# Side-chain substitutions in a helical minibinder against a DUF2393 protein

The site on this DUF2393 domain-containing protein, from a Calditrichota bacterium, poses a problem of mixed chemistry. Its strands and loops interleave acidic, basic and neutral polar groups with nonpolar ones, and a hydrophobic helix lies nearby. A binder must cover this surface while compensating polar groups for the water they lose. All structures and effects described here were computed, and none was measured in a laboratory.

Target sequence: MLKQMVLFVATFFLLNSSGCGENSVTGSADVRLIKNIEFTITDKINRGNELYVKGIVKNKNKSTVRPLWYVEGDFYSDNSFTLKLGGDNTSINYSLAKNETTIFELRFSSSKYNESDYPNFAVKNLRAFHEE

Starting binder (94 residues): NYQQLLRQFRQLLRQIRQERQQILRQQGRRNEEDEERMEESDRHNERIYEYFVRELRENAGNRRKIQRIMRRMRRQMQRIYRKEQRFIQRLRRQ

In silico complex, binder last:
Amino acid sequence: MLKQMVLFVATFFLLNSSGCGENSVTGSADVRLIKNIEFTITDKINRGNELYVKGIVKNKNKSTVRPLWYVEGDFYSDNSFTLKLGGDNTSINYSLAKNETTIFELRFSSSKYNESDYPNFAVKNLRAFHEE
Amino acid sequence: NYQQLLRQFRQLLRQIRQERQQILRQQGRRNEEDEERMEESDRHNERIYEYFVRELRENAGNRRKIQRIMRRMRRQMQRIYRKEQRFIQRLRRQ
Repeated sequence: MLKQMVLFVATFFLLNSSGCGENSVTGSADVRLIKNIEFTITDKINRGNELYVKGIVKNKNKSTVRPLWYVEGDFYSDNSFTLKLGGDNTSINYSLAKNETTIFELRFSSSKYNESDYPNFAVKNLRAFHEE
Repeated sequence: NYQQLLRQFRQLLRQIRQERQQILRQQGRRNEEDEERMEESDRHNERIYEYFVRELRENAGNRRKIQRIMRRMRRQMQRIYRKEQRFIQRLRRQ
């Protein structure tokens, strides 16, 4: 009883804020892009029901990137970027000092697309940001 | 009132853990990779919660900053919920 009431309340608040693009934030919120961030993808894996990317992000700014900040990217059906599937972002809760690197992961799944159809998926438009 | 929102955040994190445990019990099988991912996710989400606690305390008395932090916190709760629901759906599909 109480557990279901809390679940219904949380679901109600979360459902009232649905956006248009799948898991993309930079088009739907007040964001401040962080320039001079270098991205390198190190792993891409199609797990059948999830598209997974792992990489390294490097801060090439003179100043520290302070938490909370985000990395976002757009998933595509193939290396020619024929079809945009959607986006994913991840939050980073620690500072990244000048020239420091850290690992990031992005994961995409969708009710609209069958992930197993895209064995050669690609990620494009990697970007870092703060929210205002 | 931001204290109410913090309670809702903790409740959300508890609900996510409870739902995942129910699915694992129903399936009757354990996958180490999925369990490690869930533990990592829980630690990550707890650190985000603690970040917002600090931000609210450090800016207590600044009404405009508190409102901005609360909006950011609501958006982050929505992202956590959506990501965890997608992971839960993936667990059910295998």

Each round modified the reference, the best design up to that point, and was compared with it. Target residues are marked as such; all others belong to the binder.

## Round 1: R75→Y, R82→K, K83→R

In helix 3, R75 formed a salt bridge with target E131 and hydrogen-bonded to the target E132 backbone. K83 paired with target D88 and the target N89 backbone, while R82 had no stable partner. Predicted affinity was far lower, and the variant could not be placed reliably on the target. Disrupted charge pairing may have contributed, but no single substitution could be blamed.

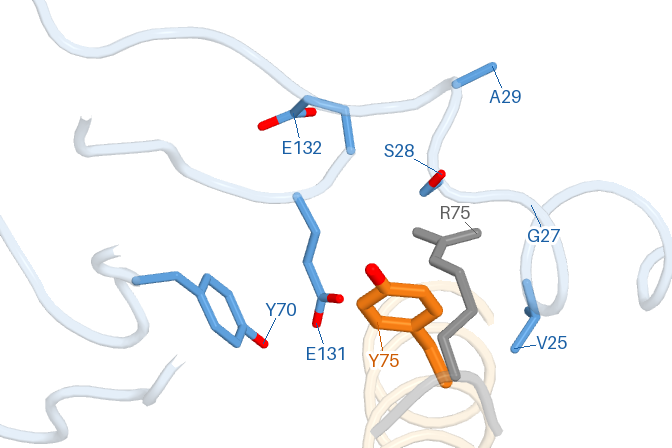
R75→Y near target Y70, E131 and E132, with the old side chain gray, the new one orange and target residues blue. Here and below, any dashes link polar atoms that lie close in one sampled model; some don't hold up in repeat predictions, and the text doesn't count them.

## Round 2: Q26→E, R86→Q, R90→Y

Q26 in helix 1 made no lasting contact. In helix 3, R86 grazed target D88 and S109, and R90 rested against target N49. The variant was predicted to bind better and became the reference. Y90 lay against both target N49 and E50, E26 remained free, and Q86 only brushed target S109. Q76 and R79 gained hydrogen bonds to target S91 and N89, respectively. The ring plausibly covered the loop better, although its effect was not isolated.

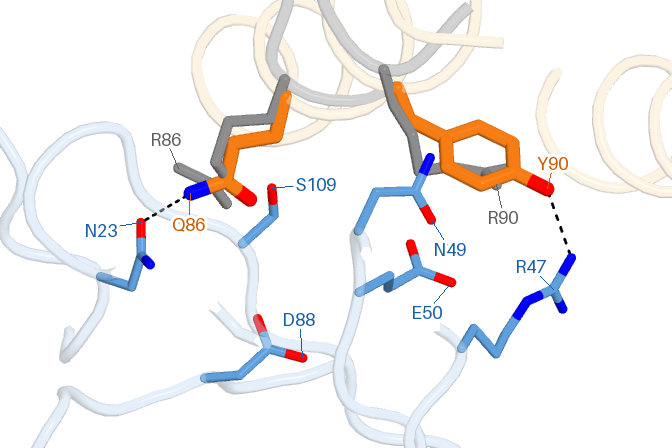
R90→Y and R86→Q near target N49, E50, D88 and S109.

## Round 3: Q15→V, R37→E, Q76→Y

Q15 in helix 1 contacted target M5, F8 and V9. R37 in helix 2 paired with target E50, close to target R47 and R107, and Q76 in helix 3 hydrogen-bonded to target Y70 and S91. Together the substitutions were predicted to impair binding severely. V15 retained only target M5, and Y76 lost both hydrogen bonds. E37 bridged to target R107 but faced the like charge of target E50, a possible cost among several.

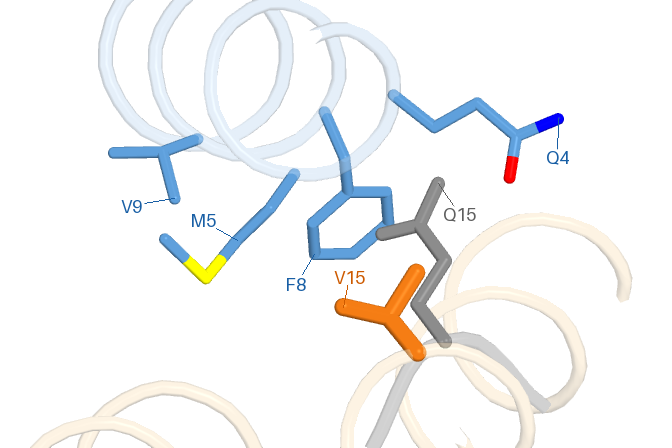
Q15→V beside target M5, F8 and V9.

## Round 4: R79→L

R79 in helix 3 lay against target Y70, hydrogen-bonded to target N89 and formed a salt bridge with target E131. Leucine here was predicted to bind much worse. It scarcely reached target N89 and lost the other partners. The position probably needed arginine's length and charged, hydrogen-bonding tip.

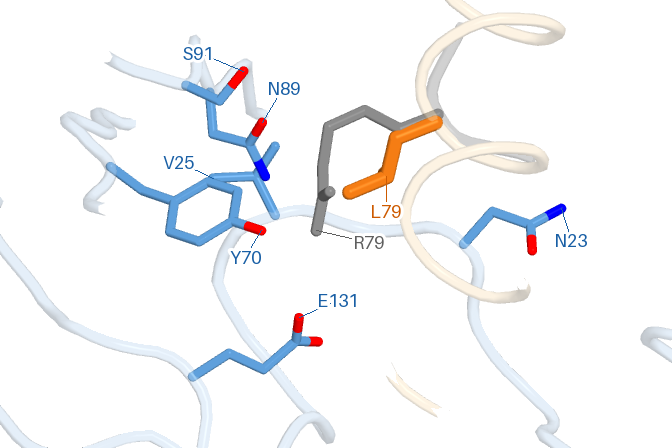
R79→L among target Y70, N89 and E131.

## Round 5: Q11→L, E33→R, Y51→K

Q11 in helix 1 touched target F8. In helix 2, E33 paired with target R47, and Y51 covered target P67 and L68. Predicted affinity fell sharply, and no dependable binding geometry emerged. Arginine facing target R47, or lysine on a nonpolar patch, could each have been unfavorable.

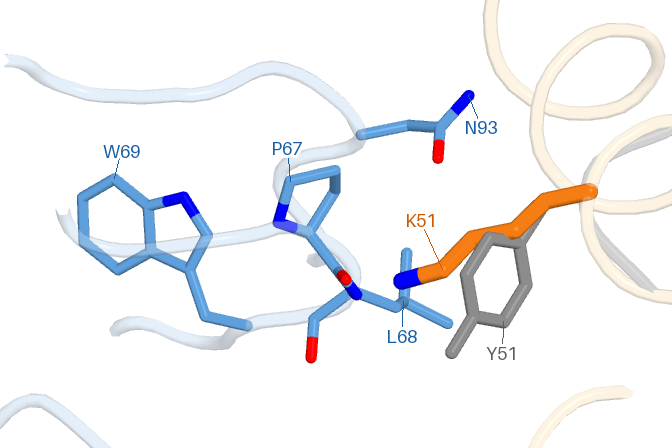
Y51→K near target P67 and L68, with the variant overlaid on the earlier design's pose.

## Round 6: E33→Q, R37→K, Y51→L

In helix 2, E33 and R37 formed salt bridges with target R47 and E50, respectively, and Y51 sat on target P67 and L68. Predicted binding was essentially unchanged, so the reference stayed. Both bridges disappeared, L51 contacted target P67 and N93, and H44 gained hydrogen bonds to target N93. Neither bridge appeared indispensable, though the new contacts may have compensated.

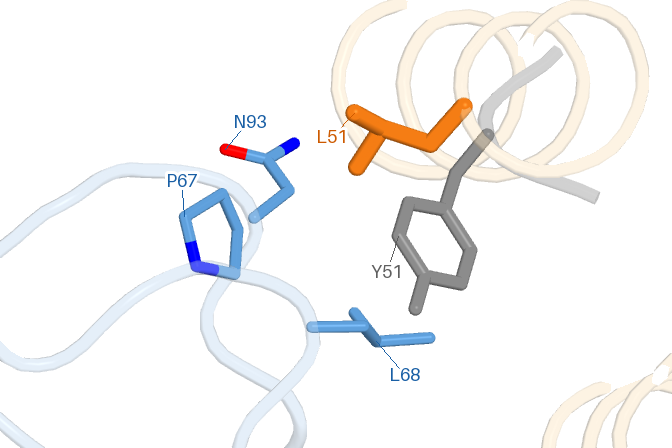
Y51→L beside target P67, L68 and N93.

## Round 7: R74→L

R74 in helix 3 only skimmed target F12 and N16. The substitution left predicted affinity about level. L74 settled against target F12, a chemically suitable pairing that was perhaps too peripheral to matter.

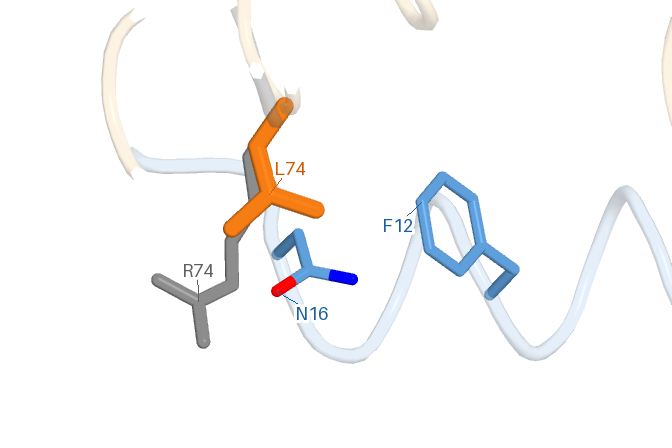
R74→L next to target F12 and N16.

## Round 8: Q15→P, Y51→W, R75→L

Q15 contacted target M5, F8 and V9, Y51 covered target P67 and L68, and R75 now lay against target A29. This variant was predicted to bind about as well as the reference. W51 kept both partners, P15 lost its contacts, and L75 just reached target E131. Tolerance of even a helix-disrupting proline suggested that this part of helix 1 contributed little.

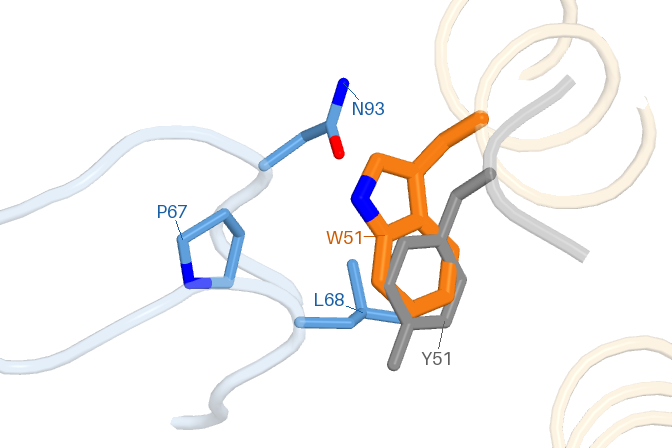
Y51→W beside target P67 and L68.

## Round 9: R82→H

R82 in helix 3 made glancing contact with target E22. No appreciable change in binding was predicted. H82 had no persistent partner, consistent with a position outside the working interface.

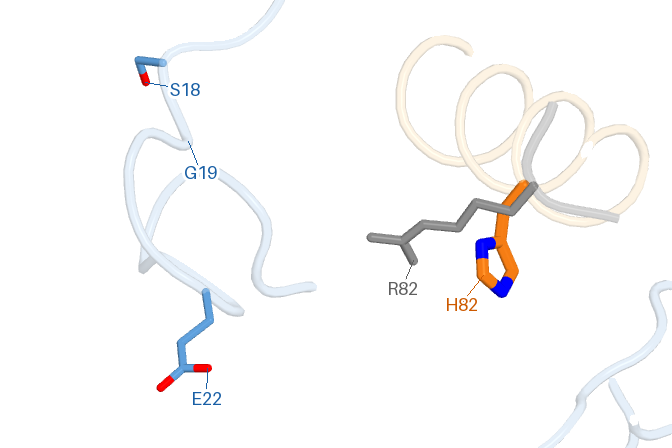
R82→H near target S18, G19 and E22.

## Round 10: Q15→Y

Q15 rested on M5, F8 and V9 of the target's hydrophobic helix. Predicted affinity held steady with tyrosine. The ring made no stable contact, again suggesting that packing here was dispensable.

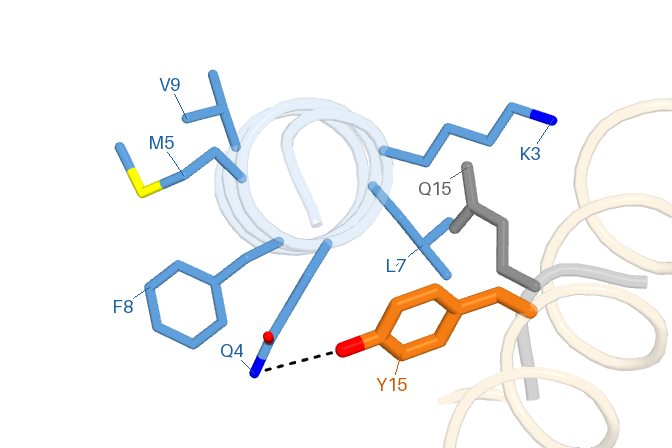
Q15→Y near target M5, F8 and V9.

## Round 11: I48→T

I48 in helix 2 packed against target L68. Threonine was predicted to improve binding, and this variant became the reference. T48 hydrogen-bonded to target N93, and the binder shifted, with the H44 backbone also bonding to target N93 and Q76 meeting target L68. A small hydroxyl-bearing side chain probably suited the neighboring amide better than a purely nonpolar one.

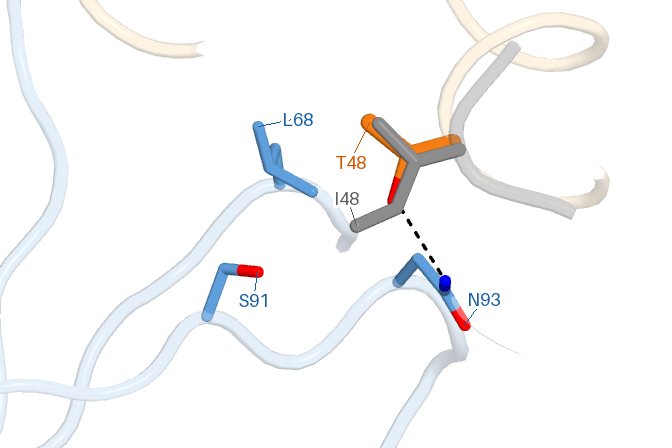
I48→T among target L68, S91 and N93.

## Round 12: R68→M

R68 in helix 3 lightly touched E132, the last residue of the target sequence. The substitution was neutral for predicted binding. M68 found no regular partner, and the charge it replaced had probably contributed little.

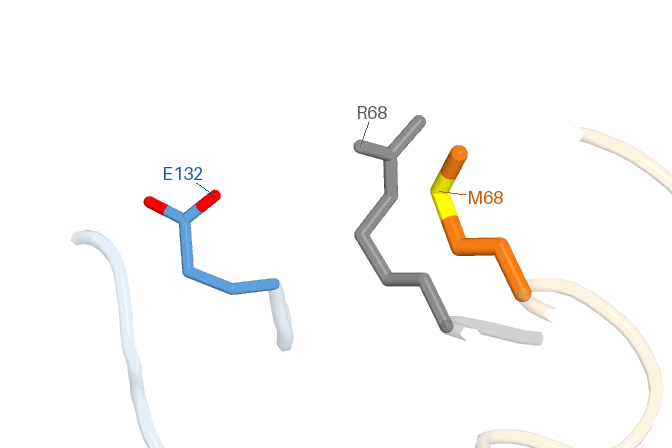
R68→M near target E132.

## Round 13: Q76→Y

Q76 contacted target L68 and hydrogen-bonded to target Y70 and S91. Predicted affinity was comparable with tyrosine. Y76 leaned on target S91 in a shifted complex, and R72 gained hydrogen bonds to the backbone of target E131 and E132, possibly offsetting those lost. This pointed away from Q76→Y as the sole cause in round 3, although the reference had since changed.

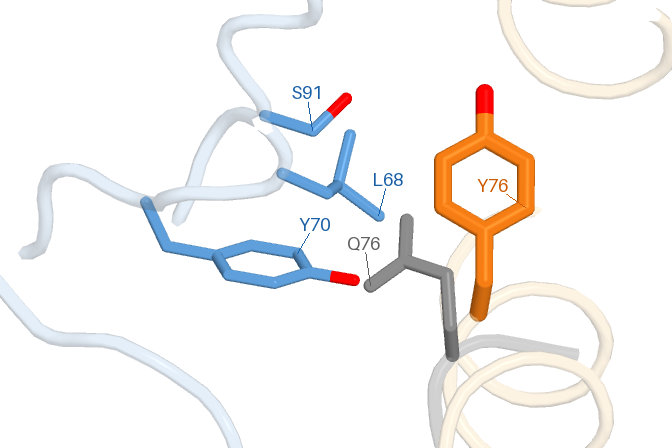
Q76→Y among target L68, Y70 and S91.

## Round 14: Q8→I, E33→D, R79→M

Q8 in helix 1 grazed target F12 and N16, E33 paired with target R47, and R79 linked target Y70, N89 and E131. The combination was predicted to bind worse. The binder moved, I8 and D33 had no stable contacts, and M79 kept only the packing against target Y70. Given round 4, losing arginine's polar interactions was the likeliest cause.

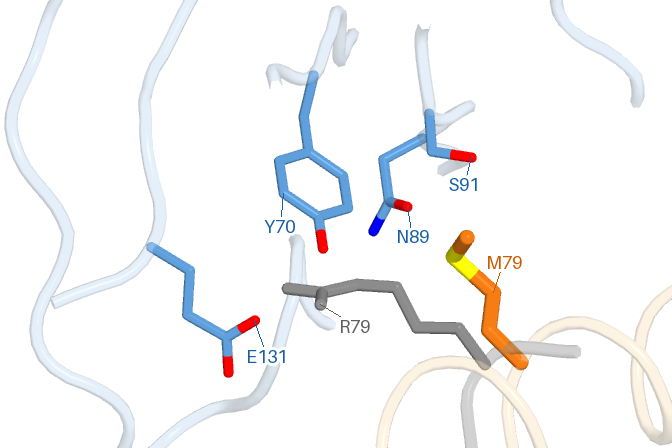
R79→M among target Y70, N89 and E131.

## Round 15: R72→I

R72 in helix 3 lay along target E131 and E132. Predicted binding remained about the same. I72 still touched target E132, and R68 picked up a hydrogen bond to the target E131 backbone. Despite the acidic neighbors, a positive charge seemed unnecessary here.

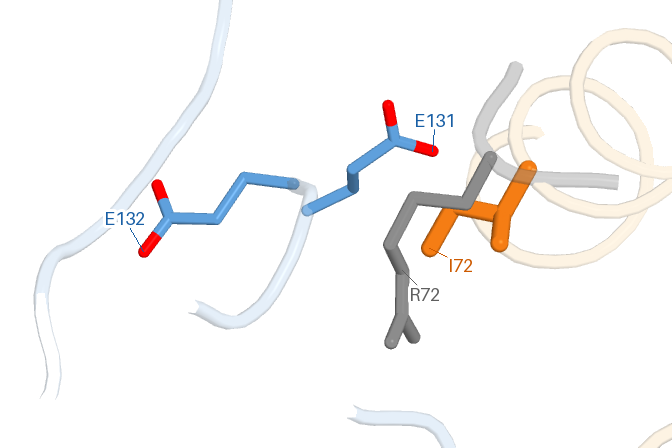
R72→I beside target E131 and E132.

## Round 16: E19→S, E26→L, R37→W

In helix 1, E19 brushed target V6 and E26 was unengaged. R37 paired with target E50 and lay against target R107. Predicted affinity was lower. In a shifted complex, S19 and L26 only skimmed the target's N-terminal residues, while W37 stayed against target R107 without the salt bridge. Since lysine had been tolerated without that bridge, lost charge or added bulk may have mattered more, but the other substitutions could not be excluded.

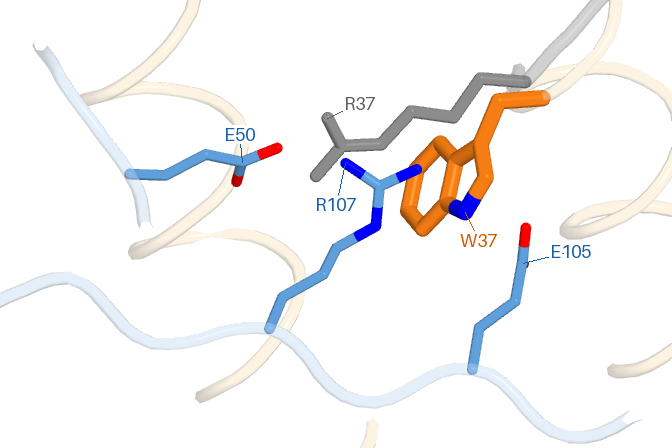
R37→W near target E50, E105 and R107.

## Round 17: Q22→E, E33→Q, D34→N

Q22 in helix 1 touched target L2. In helix 2, E33 paired with target R47, while D34 had no lasting partner. The changes made little difference to predicted binding. The binder shifted, E22 loosened from target L2, and neither Q33 nor N34 held a contact. As in round 6, the bridge to target R47 appeared expendable.

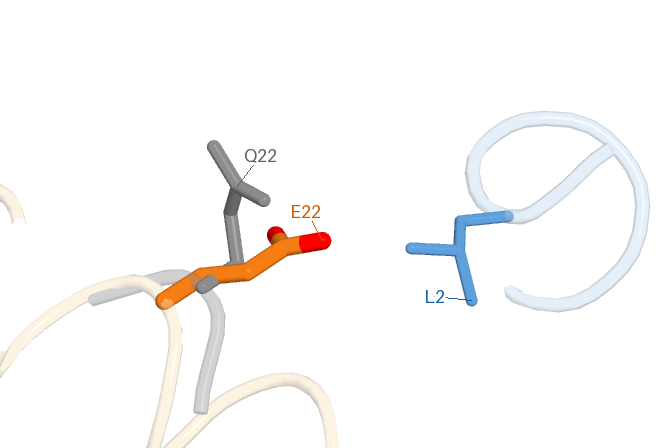
Q22→E next to target L2.

## Round 18: R47→G

The binder's R47, in helix 2, rested against target N93. Removing its side chain had no clear effect on predicted affinity. G47 hardly contacted target N93, while R75 gained contacts with target E131 and E132. H44 and T48 presumably sufficed to hold the asparagine.

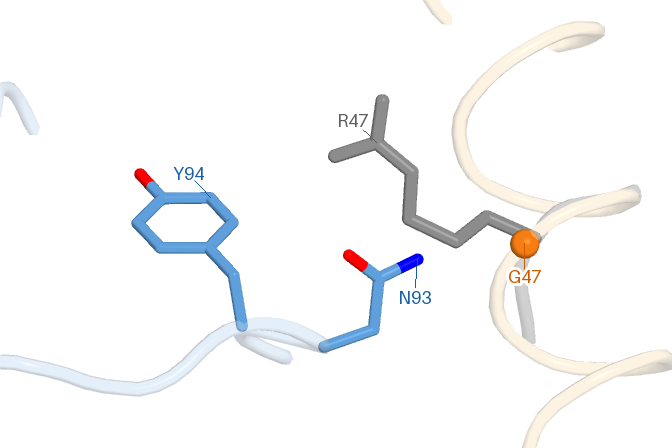
Binder R47→G near target N93 and Y94.

## Round 19: R37→Q, H44→F, Y90→A

R37 paired with target E50, H44 in helix 2 hydrogen-bonded to target S91 and N93, and Y90 covered target N49 and E50. The set was predicted to impair binding greatly. Q37 lost the salt bridge. F44 packed against target S91, I92 and N93 but kept only a backbone hydrogen bond, and A90 retained just its backbone bond to target N49. Any of these losses could have contributed.

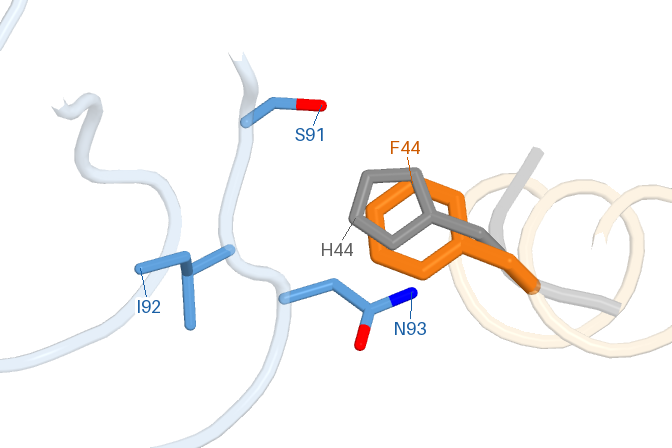
H44→F beside target S91, I92 and N93.

## The best design and the preferences of the site

The round 11 design, carrying Q26→E, I48→T, R86→Q and R90→Y, was the best overall. It had a confidently modelled interface and was predicted to bind far better than the starting binder.

Final binder: NYQQLLRQFRQLLRQIRQERQQILREQGRRNEEDEERMEESDRHNERTYEYFVRELRENAGNRRKIQRIMRRMRRQMQRIYRKEQQFIQYLRRQ

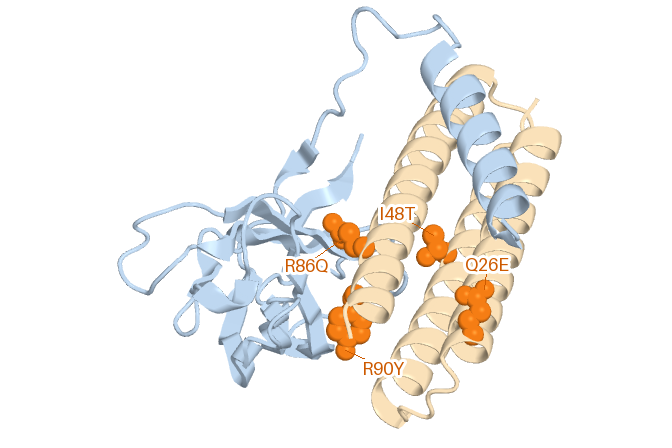
The final complex, with the target pale blue, the binder pale orange and side chains that differ from the start as orange spheres.

The predictions favored an interface carried by helices 2 and 3, with polar side chains matched to the target's strands and adjoining loops. Single substitutions gave the clearest evidence, supporting arginine at 79 to span target Y70, N89 and E131, and threonine at 48 to hydrogen-bond with target N93.

Combined substitutions gave more tentative support to histidine at 44 for target S91 and N93, tyrosine at 90 over target N49 and E50, and a basic residue at 37. Position 51 accepted aromatic or aliphatic side chains near target P67. K83 paired with target D88 but was never tested alone. Positions 15, 47, 68, 72, 74, 76 and 82 tolerated change without predicted gain.

The predictions argued most firmly against a nonpolar residue at 79. Less certainly, they disfavored charge reversal at 33 or 37, lysine at 51, and removal of the hydrogen-bonding side chain at 44 or the ring at 90.